The site on the target, a DA1-like protein, poses a mixed chemical problem. Aromatic and aliphatic side chains lie among acidic ones, mostly on loops beside a stretch of helix, so a binder has to cover greasy surface while accommodating charges and exposed backbone.

Target sequence: MQTVLKRFIINNSIWRVVTVPADSEYLWDRTGNLTVATTDPKEHCIFVSEAIYGDFLLRVLIHEITHVVLWEYKIIEKIHLYCFPEFRIPMEEEICNILADYGRMVYETSYRILGGKAIFTVPYELERLVA

Starting binder, a helical minibinder of 84 residues: SKELFKAVTDVVRKLRDYLEKNGIDENSPEVQAAMAKLFSGAHGGDIDEVEKTVEKVEKKFGLDEELKKAISRLKKVLEELKSQ

This is the structural model for those sequences.
């Protein structure tokens, strides 16, 4: 049974977070392993196991939403350009893990430094921020 | 493995049921860390991490009969994997 948890918008595209049974075929990752969540760019959907909750669910969602960002802003194409084929999936996963594990630290530290003056006024495409 | 992942999932489900039944906050750092370690270990095939973590869960919460049964099934899967 699938249940839509929430809809969200990134890059003017509508995406869904869908809860699925823990043994769902939607939870097989690109390497053929069962996992707790997957991102399907063709369906604009994040599938999440019904079995996870709380802070762990939050970390998993940050990981999956990072996949959405990499897809929507065409950063996957940069990964393909800079990485040998065998490293493309590992690099994508590492980026998602960095955001899930350290993203809060980065943003909270930035806000602590600037205080009440920290404002994001315009989103930037990640590829343009490197320039 | 698929069987290890399924057994971990059952333990996590029964743990959540136990916590809800007893009014214990499921967002406690100990519970959340255990869930993360169980699923991460099962996905990566880290049998030792899964075993260590489930023993901590059993020690803390192991009076519940349904949780005991799920833990016992997981331990059986772990023993089978060790013998390979």
């Amino acid at each position: 049974m699938q249940t839509v948890l929430k809809r969200f918008i990134i890059n003017n595209s509508i995406w869904r977070v869908v809860t699925v049974p823990a043994d769902s075929e939607y939870l097989w990752d690109r390497t053929g392993n069962l996992t707790v969540a997957t991102t399907d760019p063709k369906e604009h959907c994040i599938f999440v196991s019904e079995a996870i909750y709380g802070d762990f669910l939050l970390r998993v969602l940050i990981h999956e939403i990072t996949h959405v960002v990499l897809w929507e802003y065409k950063i996957i194409e940069k990964i393909h350009l800079y990485c040998f084929p065998e490293f493309r999936i590992p690099m994508e996963e590492e980026i998602c893990n960095i955001l899930a594990d350290y993203g809060r630290m980065v943003y909270e530290t930035s806000y602590r430094i600037l205080g009440g003056k920290a404002i994001f006024t315009v989103p930037y495409e990640l590829e343009r921020l490197v320039a | 493995s698929k069987e290890l992942f399924k057994a971990v999932t059952d333990v996590v489900r029964k743990l959540r049921d136990y916590l809800e039944k007893n009014g214990i906050d499921e967002n406690s750092p100990e519970v959340q860390a255990a869930m993360a370690k169980l699923f991460s270990g099962a996905h990566g095939g880290d049998i030792d991490e899964v075993e260590k973590t489930v023993e901590k869960v059993e020690k803390k919460f192991g009076l519940d009969e349904e949780l005991k049964k799920a833990i016992s099934r997981l331990k059986k899967v772990l023993e089978e994997l060790k013998s390979q």

All structures and outcomes here are computed, not measured, with changes in binding taken from a model's assessment of each variant's interface. Every swap is made in the binder and judged against the baseline, the best design so far. Target residues are always labelled as such.

## Trial 1: positions 36 and 39

The swaps p.Ala36Leu and p.Phe39Val both fall in helix 2, where Ala36 rests against target Phe56 and Phe39 covers target Val36, Ile52 and Phe56. Computed binding goes down sharply. The variant cannot be placed reliably; leucine may crowd the site, valine may leave a hollow, or both.

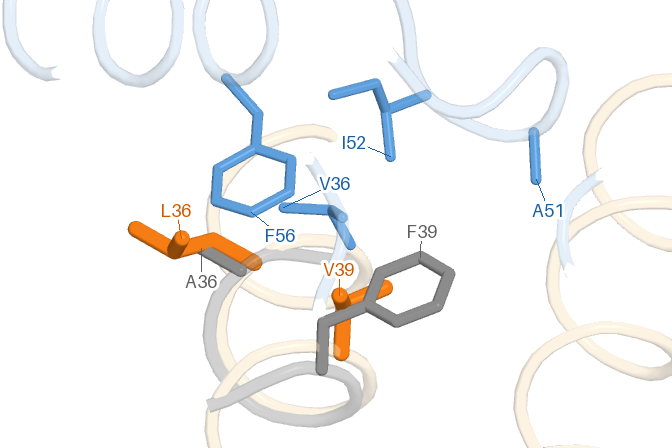
The swaps p.Ala36Leu and p.Phe39Val, overlaid on the earlier pose near target Val36, Ile52 and Phe56, with old side chains gray, new ones orange and target residues blue. Each close-up shows one of several predicted models, with close polar atoms joined by dashes; the text goes by what most predictions agree on, which may be fewer bonds.

## Trial 2: position 31

In helix 2, p.Val31Gln replaces a valine that only grazes target Tyr53. The swap is predicted to be harmless but is not kept. Glutamine finds no lasting partner, and Gln32 loses its hydrogen bond to the target Tyr53 backbone at no evident cost.

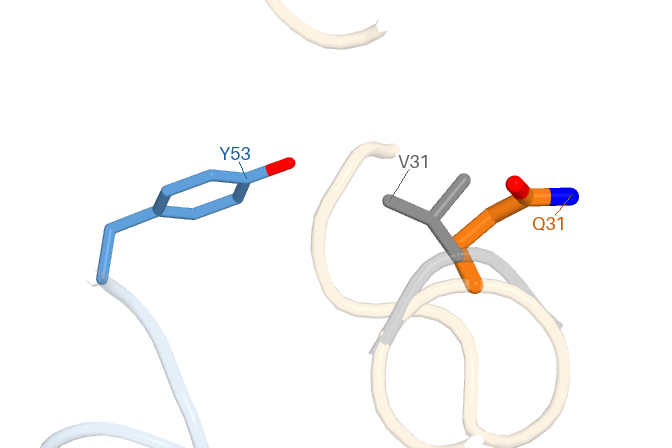
The swap p.Val31Gln beside target Tyr53.

## Trial 3: position 32

Next door, p.Gln32Ser shortens a side chain that hydrogen-bonds to the backbone of target Tyr53, Asp55 and Phe56 and lies against target Gly54 and Asp55. The variant ranks higher and becomes the baseline.

Serine only brushes target Asp55 and Phe56, but Val12 and Arg16 gain backbone hydrogen bonds with target Tyr53. His43 also reaches target Asn33, while Lys2 leaves target Trp28. The smaller residue may let the binder settle differently, outweighing the lost bonds.

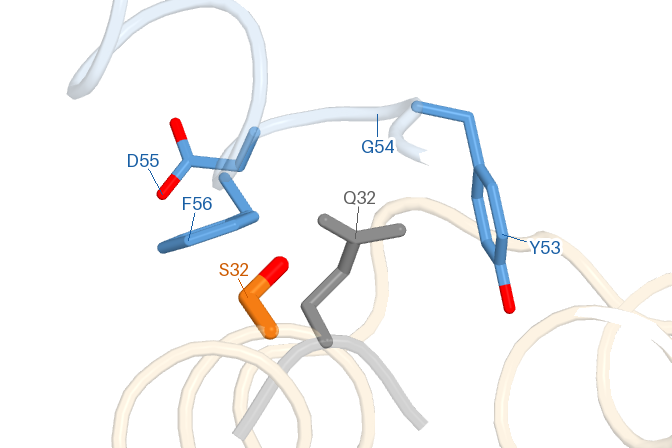
The swap p.Gln32Ser beside target Tyr53, Gly54, Asp55 and Phe56.

## Trial 4: position 31

With p.Val31Ile, the valine skimming target Tyr53 grows by a carbon. Computed binding is about level, and valine stays. Like glutamine, isoleucine makes no persistent contact, suggesting that this position is peripheral.

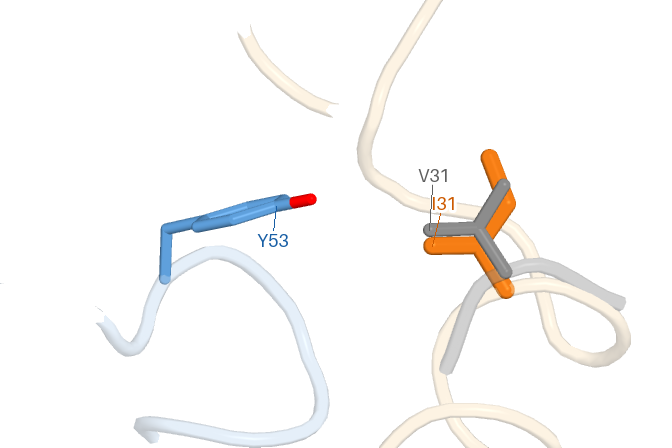
The swap p.Val31Ile near target Tyr53.

## Trial 5: position 9

The swap p.Thr9Ser removes a methyl group from a helix 1 residue lightly touching target Ala22 and Ala51. It is computed to be unfavorable and is dropped. Serine keeps those light contacts, while Phe5 gains contact with target Val36 and Met35 loses target Ile52. A small shift in packing may be responsible, though the contacts give no clear answer.

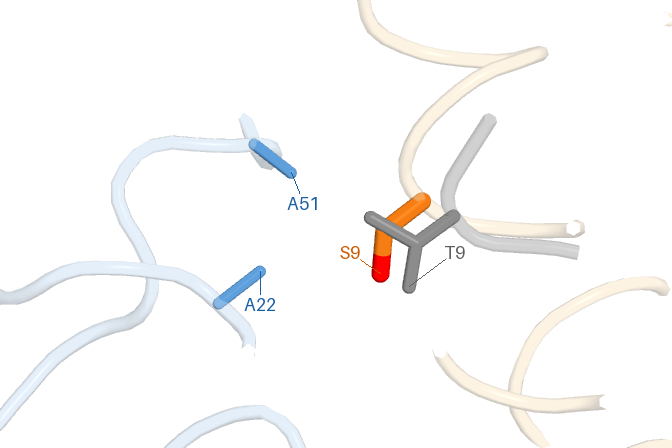
The swap p.Thr9Ser facing target Ala22 and Ala51.

## Trial 6: position 16

Arg16 in helix 1 lies against target Tyr53 and shares a backbone hydrogen bond with it; p.Arg16Trp puts a double ring there. This is predicted to be very harmful and is discarded. No dependable pose emerges, perhaps because rigid tryptophan cannot fit around the tyrosine as flexible arginine does.

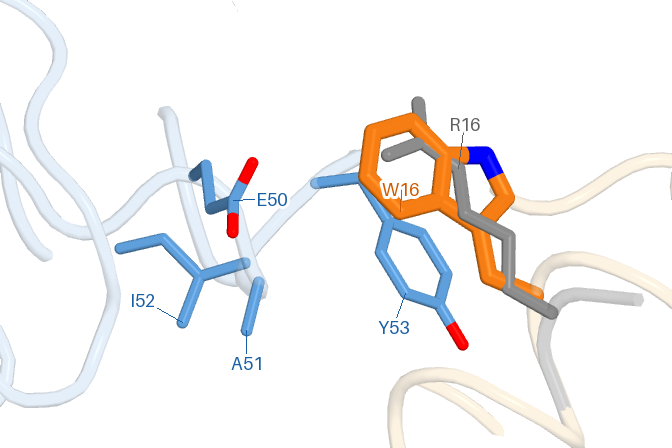
The swap p.Arg16Trp near target Glu50, Ala51, Ile52 and Tyr53.

## Trial 7: positions 13 and 48

Here p.Arg13Asp reverses the charge of a helix 1 residue salt-bridged to target Glu50, and p.Asp48Glu lengthens a helix 3 residue with no regular target contact. The pair ranks lower and is set aside. Neither new side chain engages the target. The lost salt bridge is the likelier cause, although this trial does not isolate it.

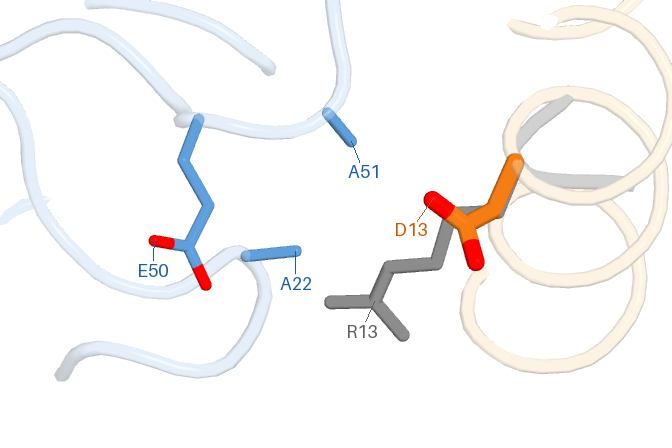
The swap p.Arg13Asp near target Ala22, Glu50 and Ala51.

## Trial 8: positions 16, 26 and 39

The variant combines p.Arg16Trp, p.Glu26Asn and p.Phe39Leu. Arg16 and the loop residue Glu26 both contact target Tyr53, while Phe39 spans target Val36, Ile52 and Phe56. Computed binding drops steeply, leaving the baseline unchanged. The pose is uncertain, and since Trp16 alone has a similar effect, little can be learned about the other swaps.

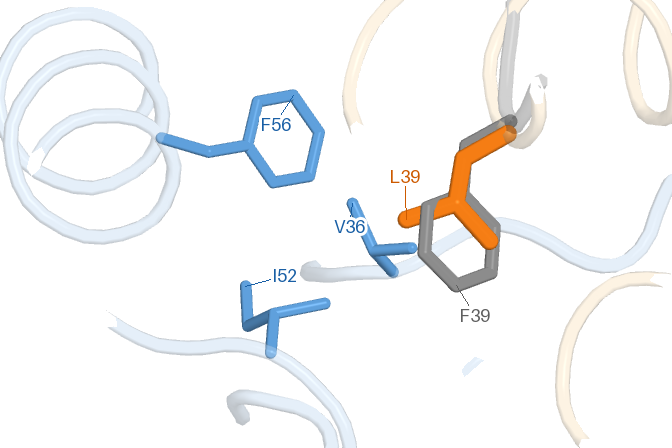
The swap p.Phe39Leu, overlaid on the earlier pose by target Val36, Ile52 and Phe56.

## Trial 9: position 35

In helix 2, Met35 nestles against target Ile52, Tyr53 and Phe56. The swap p.Met35Ile is computed to be unfavorable, so methionine remains. Isoleucine still meets both rings but misses target Ile52, probably because it is shorter and branches near the backbone.

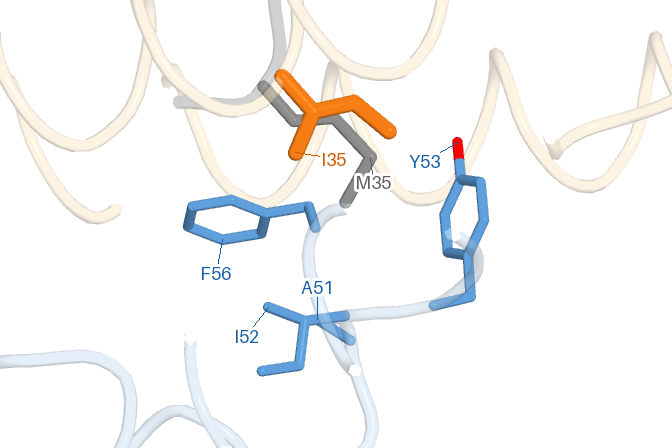
The swap p.Met35Ile among target Ile52, Tyr53 and Phe56.

## Trial 10: position 35

The swap p.Met35Phe offers a ring to the same neighbors, target Ile52, Tyr53 and Phe56. It ranks far lower and is not retained. The model finds no convincing arrangement. Together with isoleucine, this suggests that a slim, flexible shape matters more here than hydrophobicity alone.

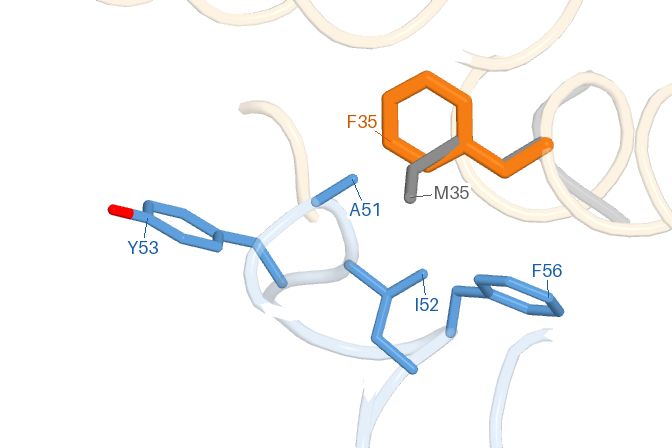
The swap p.Met35Phe among target Ile52, Tyr53 and Phe56.

## Trial 11: positions 35 and 43

This trial pairs p.Met35Gln with p.His43Lys, both in helix 2. Met35 contacts target Ile52, Tyr53 and Phe56; His43 hydrogen-bonds to target Asp29 and touches target Asn33 and Thr35. Computed binding goes up, and both swaps enter the baseline.

Gln35, unbranched near the backbone like methionine, gives up target Ile52 but keeps the rings and hydrogen-bonds to the target Tyr53 backbone. Lys43 forms a salt bridge with target Asp29 while retaining its other neighbors, and Glu26 picks up target Gly54. Either new polar interaction could explain the gain.

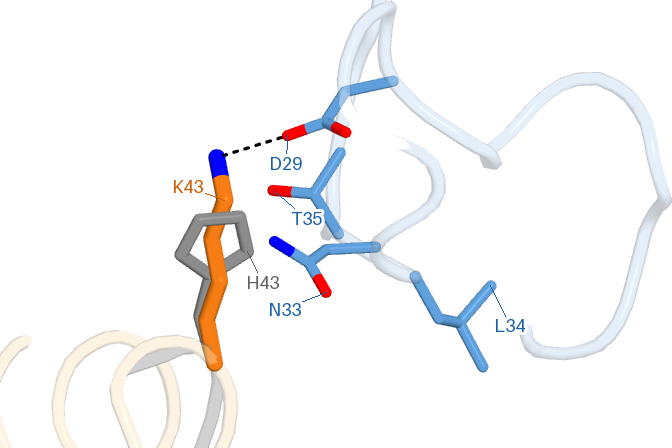
The swap p.His43Lys by target Asp29, Asn33 and Thr35.

## Trial 12: positions 12, 32 and 39

The swaps are p.Val12Met, p.Ser32Gln and p.Phe39Met. Val12 sits against target Tyr53 with a backbone hydrogen bond, Ser32 now hydrogen-bonds to target Asp55 and the target Phe56 backbone, and Phe39 covers target Val36, Ile52 and Phe56. The set is predicted to be strongly harmful and is rejected. No trustworthy pose remains. Restoring Gln32 undoes an earlier gain, but the other swaps may also contribute.

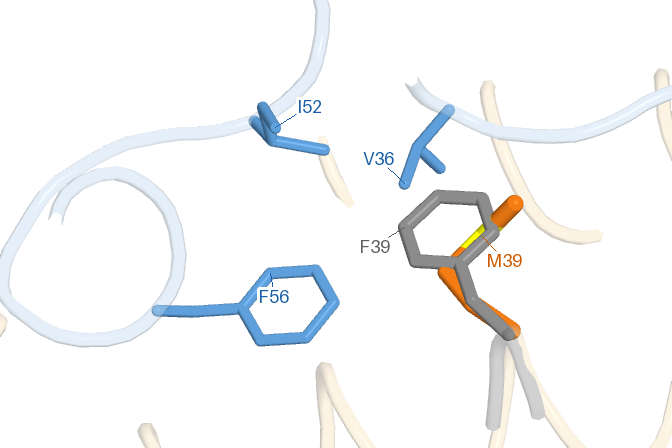
The swap p.Phe39Met near target Val36, Ile52 and Phe56.

## Trial 13: position 43

With p.Lys43Tyr, an aromatic residue replaces the lysine that pairs with target Asp29 and touches target Asn33 and Thr35. The ranking hardly moves, so lysine stays. Tyrosine keeps these neighbors and hydrogen-bonds to target Asp29 and Thr31, while Ser32 loses some packing with target Asp55. Hydrogen bonds and ring contact apparently can stand in for the charge.

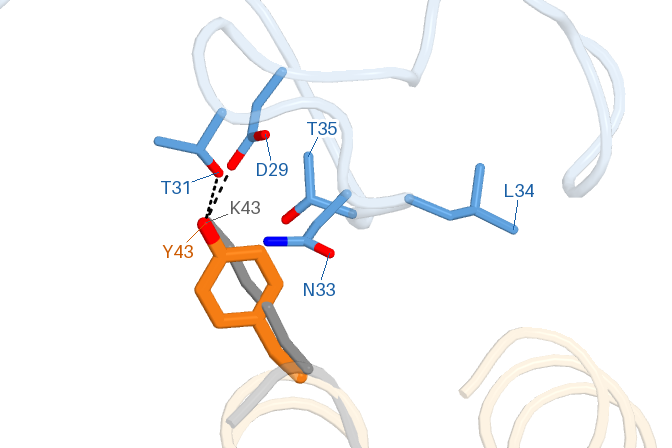
The swap p.Lys43Tyr by target Asp29, Thr31, Asn33 and Thr35.

## Trial 14: positions 9, 13 and 16

Helix 1 receives p.Thr9Trp, p.Arg13His and p.Arg16Phe. Thr9 grazes target Ala22 and Ala51, Arg13 pairs with target Glu50, and Arg16 contacts target Tyr53. The combination is computed to be highly unfavorable and goes no further. Its placement is unreliable; added bulk and lost positive charge are both plausible causes.

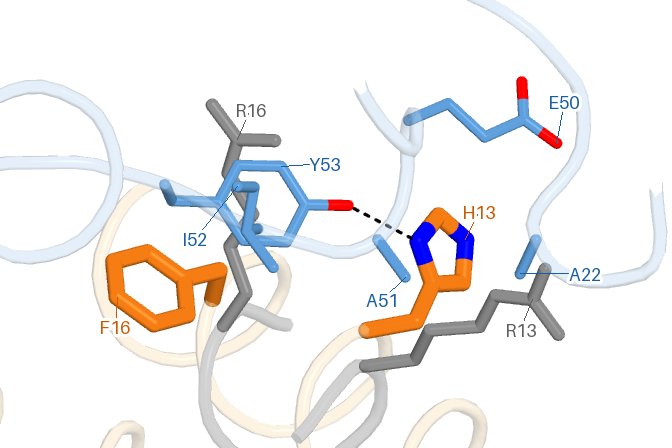
The swaps p.Arg13His and p.Arg16Phe near target Glu50 and Tyr53.

## Trial 15: position 36

The swap p.Ala36Val enlarges the residue facing target Phe56. Computed binding goes down, and alanine is retained. Valine still touches the ring, but Ser32 loses packing with target Asp55, as though the extra bulk nudges helix 2 away.

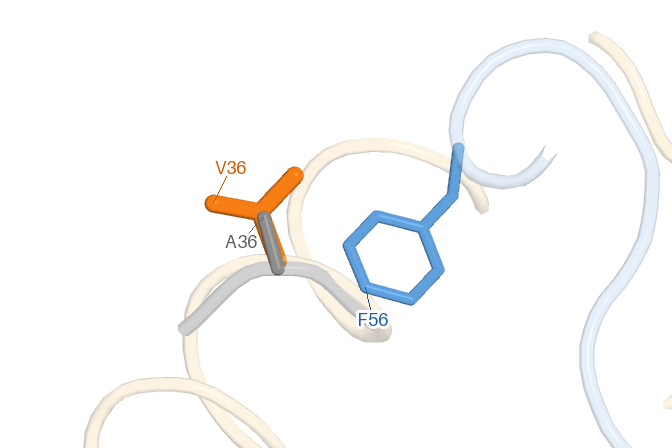
The swap p.Ala36Val against target Phe56.

## Trial 16: positions 6, 15 and 43

This variant carries p.Lys6Leu, p.Leu15Phe and p.Lys43Tyr. In helix 1, Lys6 has no stable target contact and Leu15 just brushes target Tyr53; Lys43 is salt-bridged to target Asp29. The set is predicted to be helpful and becomes the baseline.

Leu6 now lies against target Asp23 and Leu34, Phe15 remains marginal to the interface, and Tyr43 again hydrogen-bonds to target Asp29 and Thr31. Because Tyr43 alone is neutral, the new nonpolar contact from Leu6 is an appealing explanation, but Phe15 or a joint effect cannot be excluded.

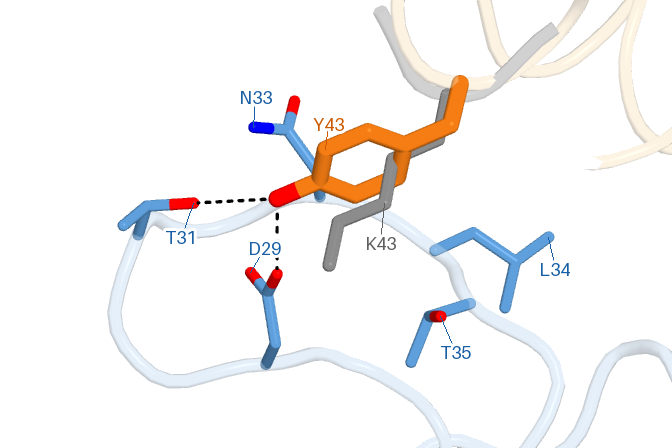
The swap p.Lys43Tyr with target Asp29, Thr31, Asn33 and Thr35.

## Trial 17: position 10

In helix 1, p.Asp10Glu extends an acid that does not consistently reach the target. The swap is predicted to be harmless and is not adopted. Glutamate also stays clear and carries the same charge, which fits the lack of effect.

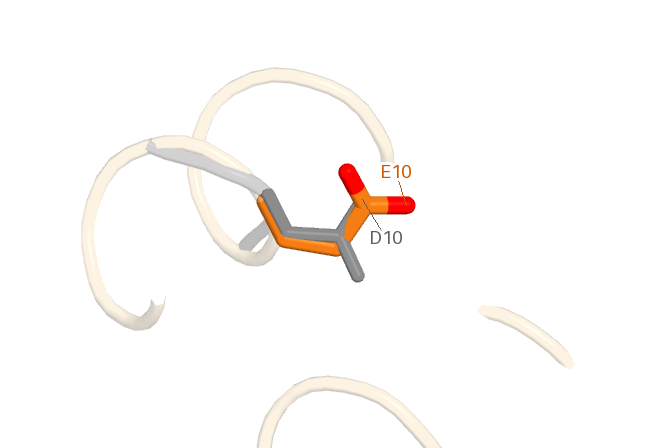
The swap p.Asp10Glu, with no target residue close enough to draw.

## Trial 18: position 13

The swap p.Arg13Ala trims away the side chain that pairs with target Glu50. It ranks lower, so arginine stays. Alanine makes no replacement contact. As with aspartate, the salt bridge disappears, and this lone swap suggests that losing it is costly even without adding a repelling charge.

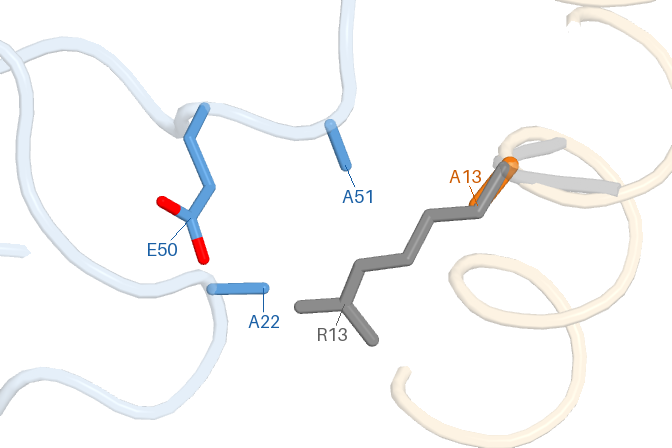
The swap p.Arg13Ala near target Ala22, Glu50 and Ala51.

## Trial 19: positions 5, 12 and 36

The swaps are p.Phe5Ile, p.Val12Gln and p.Ala36Leu. In helix 1, Phe5 lies along target Leu34, Thr35 and Val36 and Val12 meets target Tyr53; Ala36 faces target Phe56. Computed binding falls a long way, and the baseline stands.

Ile5 moves over to target Ala22 and Asp23, Gln12 adds a hydrogen bond to the target Ala51 backbone, and Leu36 still touches target Phe56. Lys2 trades target Trp28 for a salt bridge with target Asp23, and Leu6 loses its contacts. Helix 1 seems to shift, with the new polar interactions failing to repay the lost packing, though no single swap can be blamed.

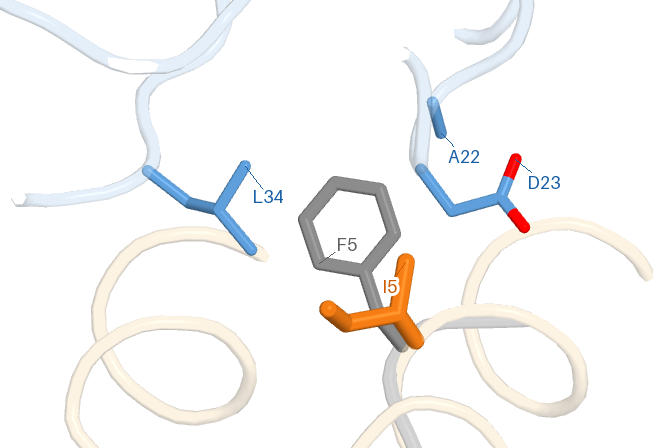
The swap p.Phe5Ile near target Ala22, Asp23 and Leu34, with the old binder overlaid on the new pose.

## The resulting design

The best design overall comes from trial 16 and differs from the start by p.Lys6Leu, p.Leu15Phe, p.Gln32Ser, p.Met35Gln and p.His43Tyr. It ranks far higher than the starting binder, and its interface is predicted with confidence.

Final sequence: SKELFLAVTDVVRKFRDYLEKNGIDENSPEVSAAQAKLFSGAYGGDIDEVEKTVEKVEKKFGLDEELKKAISRLKKVLEELKSQ

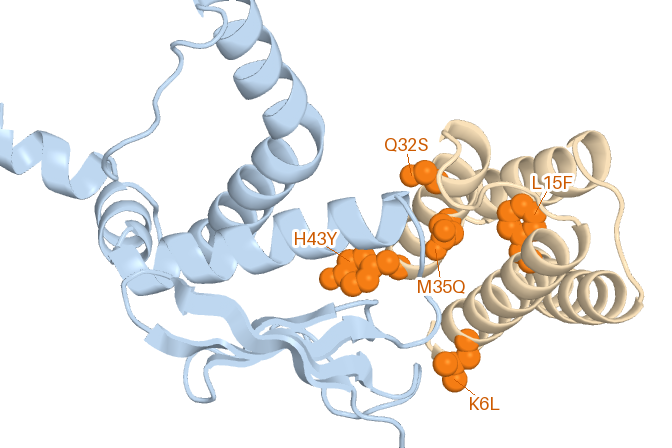
The whole final complex, with the target pale blue, the binder pale orange and side chains that differ from the start as orange spheres.

## What this target wants

The predictions favor a close fit around target Tyr53 and Phe56. Val12, Arg16 and Glu26 contact the tyrosine, while helix 2 does best with small residues at 32 and 36, serine and alanine, and a slim, flexible one at 35, where glutamine can also hydrogen-bond to the target backbone.

Nonpolar cover comes from Phe39 over target Val36, Ile52 and Phe56, and from Phe5 and Leu6 around target Leu34. Every variant replacing Phe5 or Phe39 ranks far lower, though always with other swaps present. Among the acids, target Glu50 favors arginine at 13, and target Asp29 accepts either lysine or tyrosine at 43.

The predictions argue against tryptophan at 16, isoleucine or phenylalanine at 35, added bulk at 36, trimming Thr9 to serine and removing Arg13. Positions 10 and 31 tolerate the swaps tried but gain nothing from them.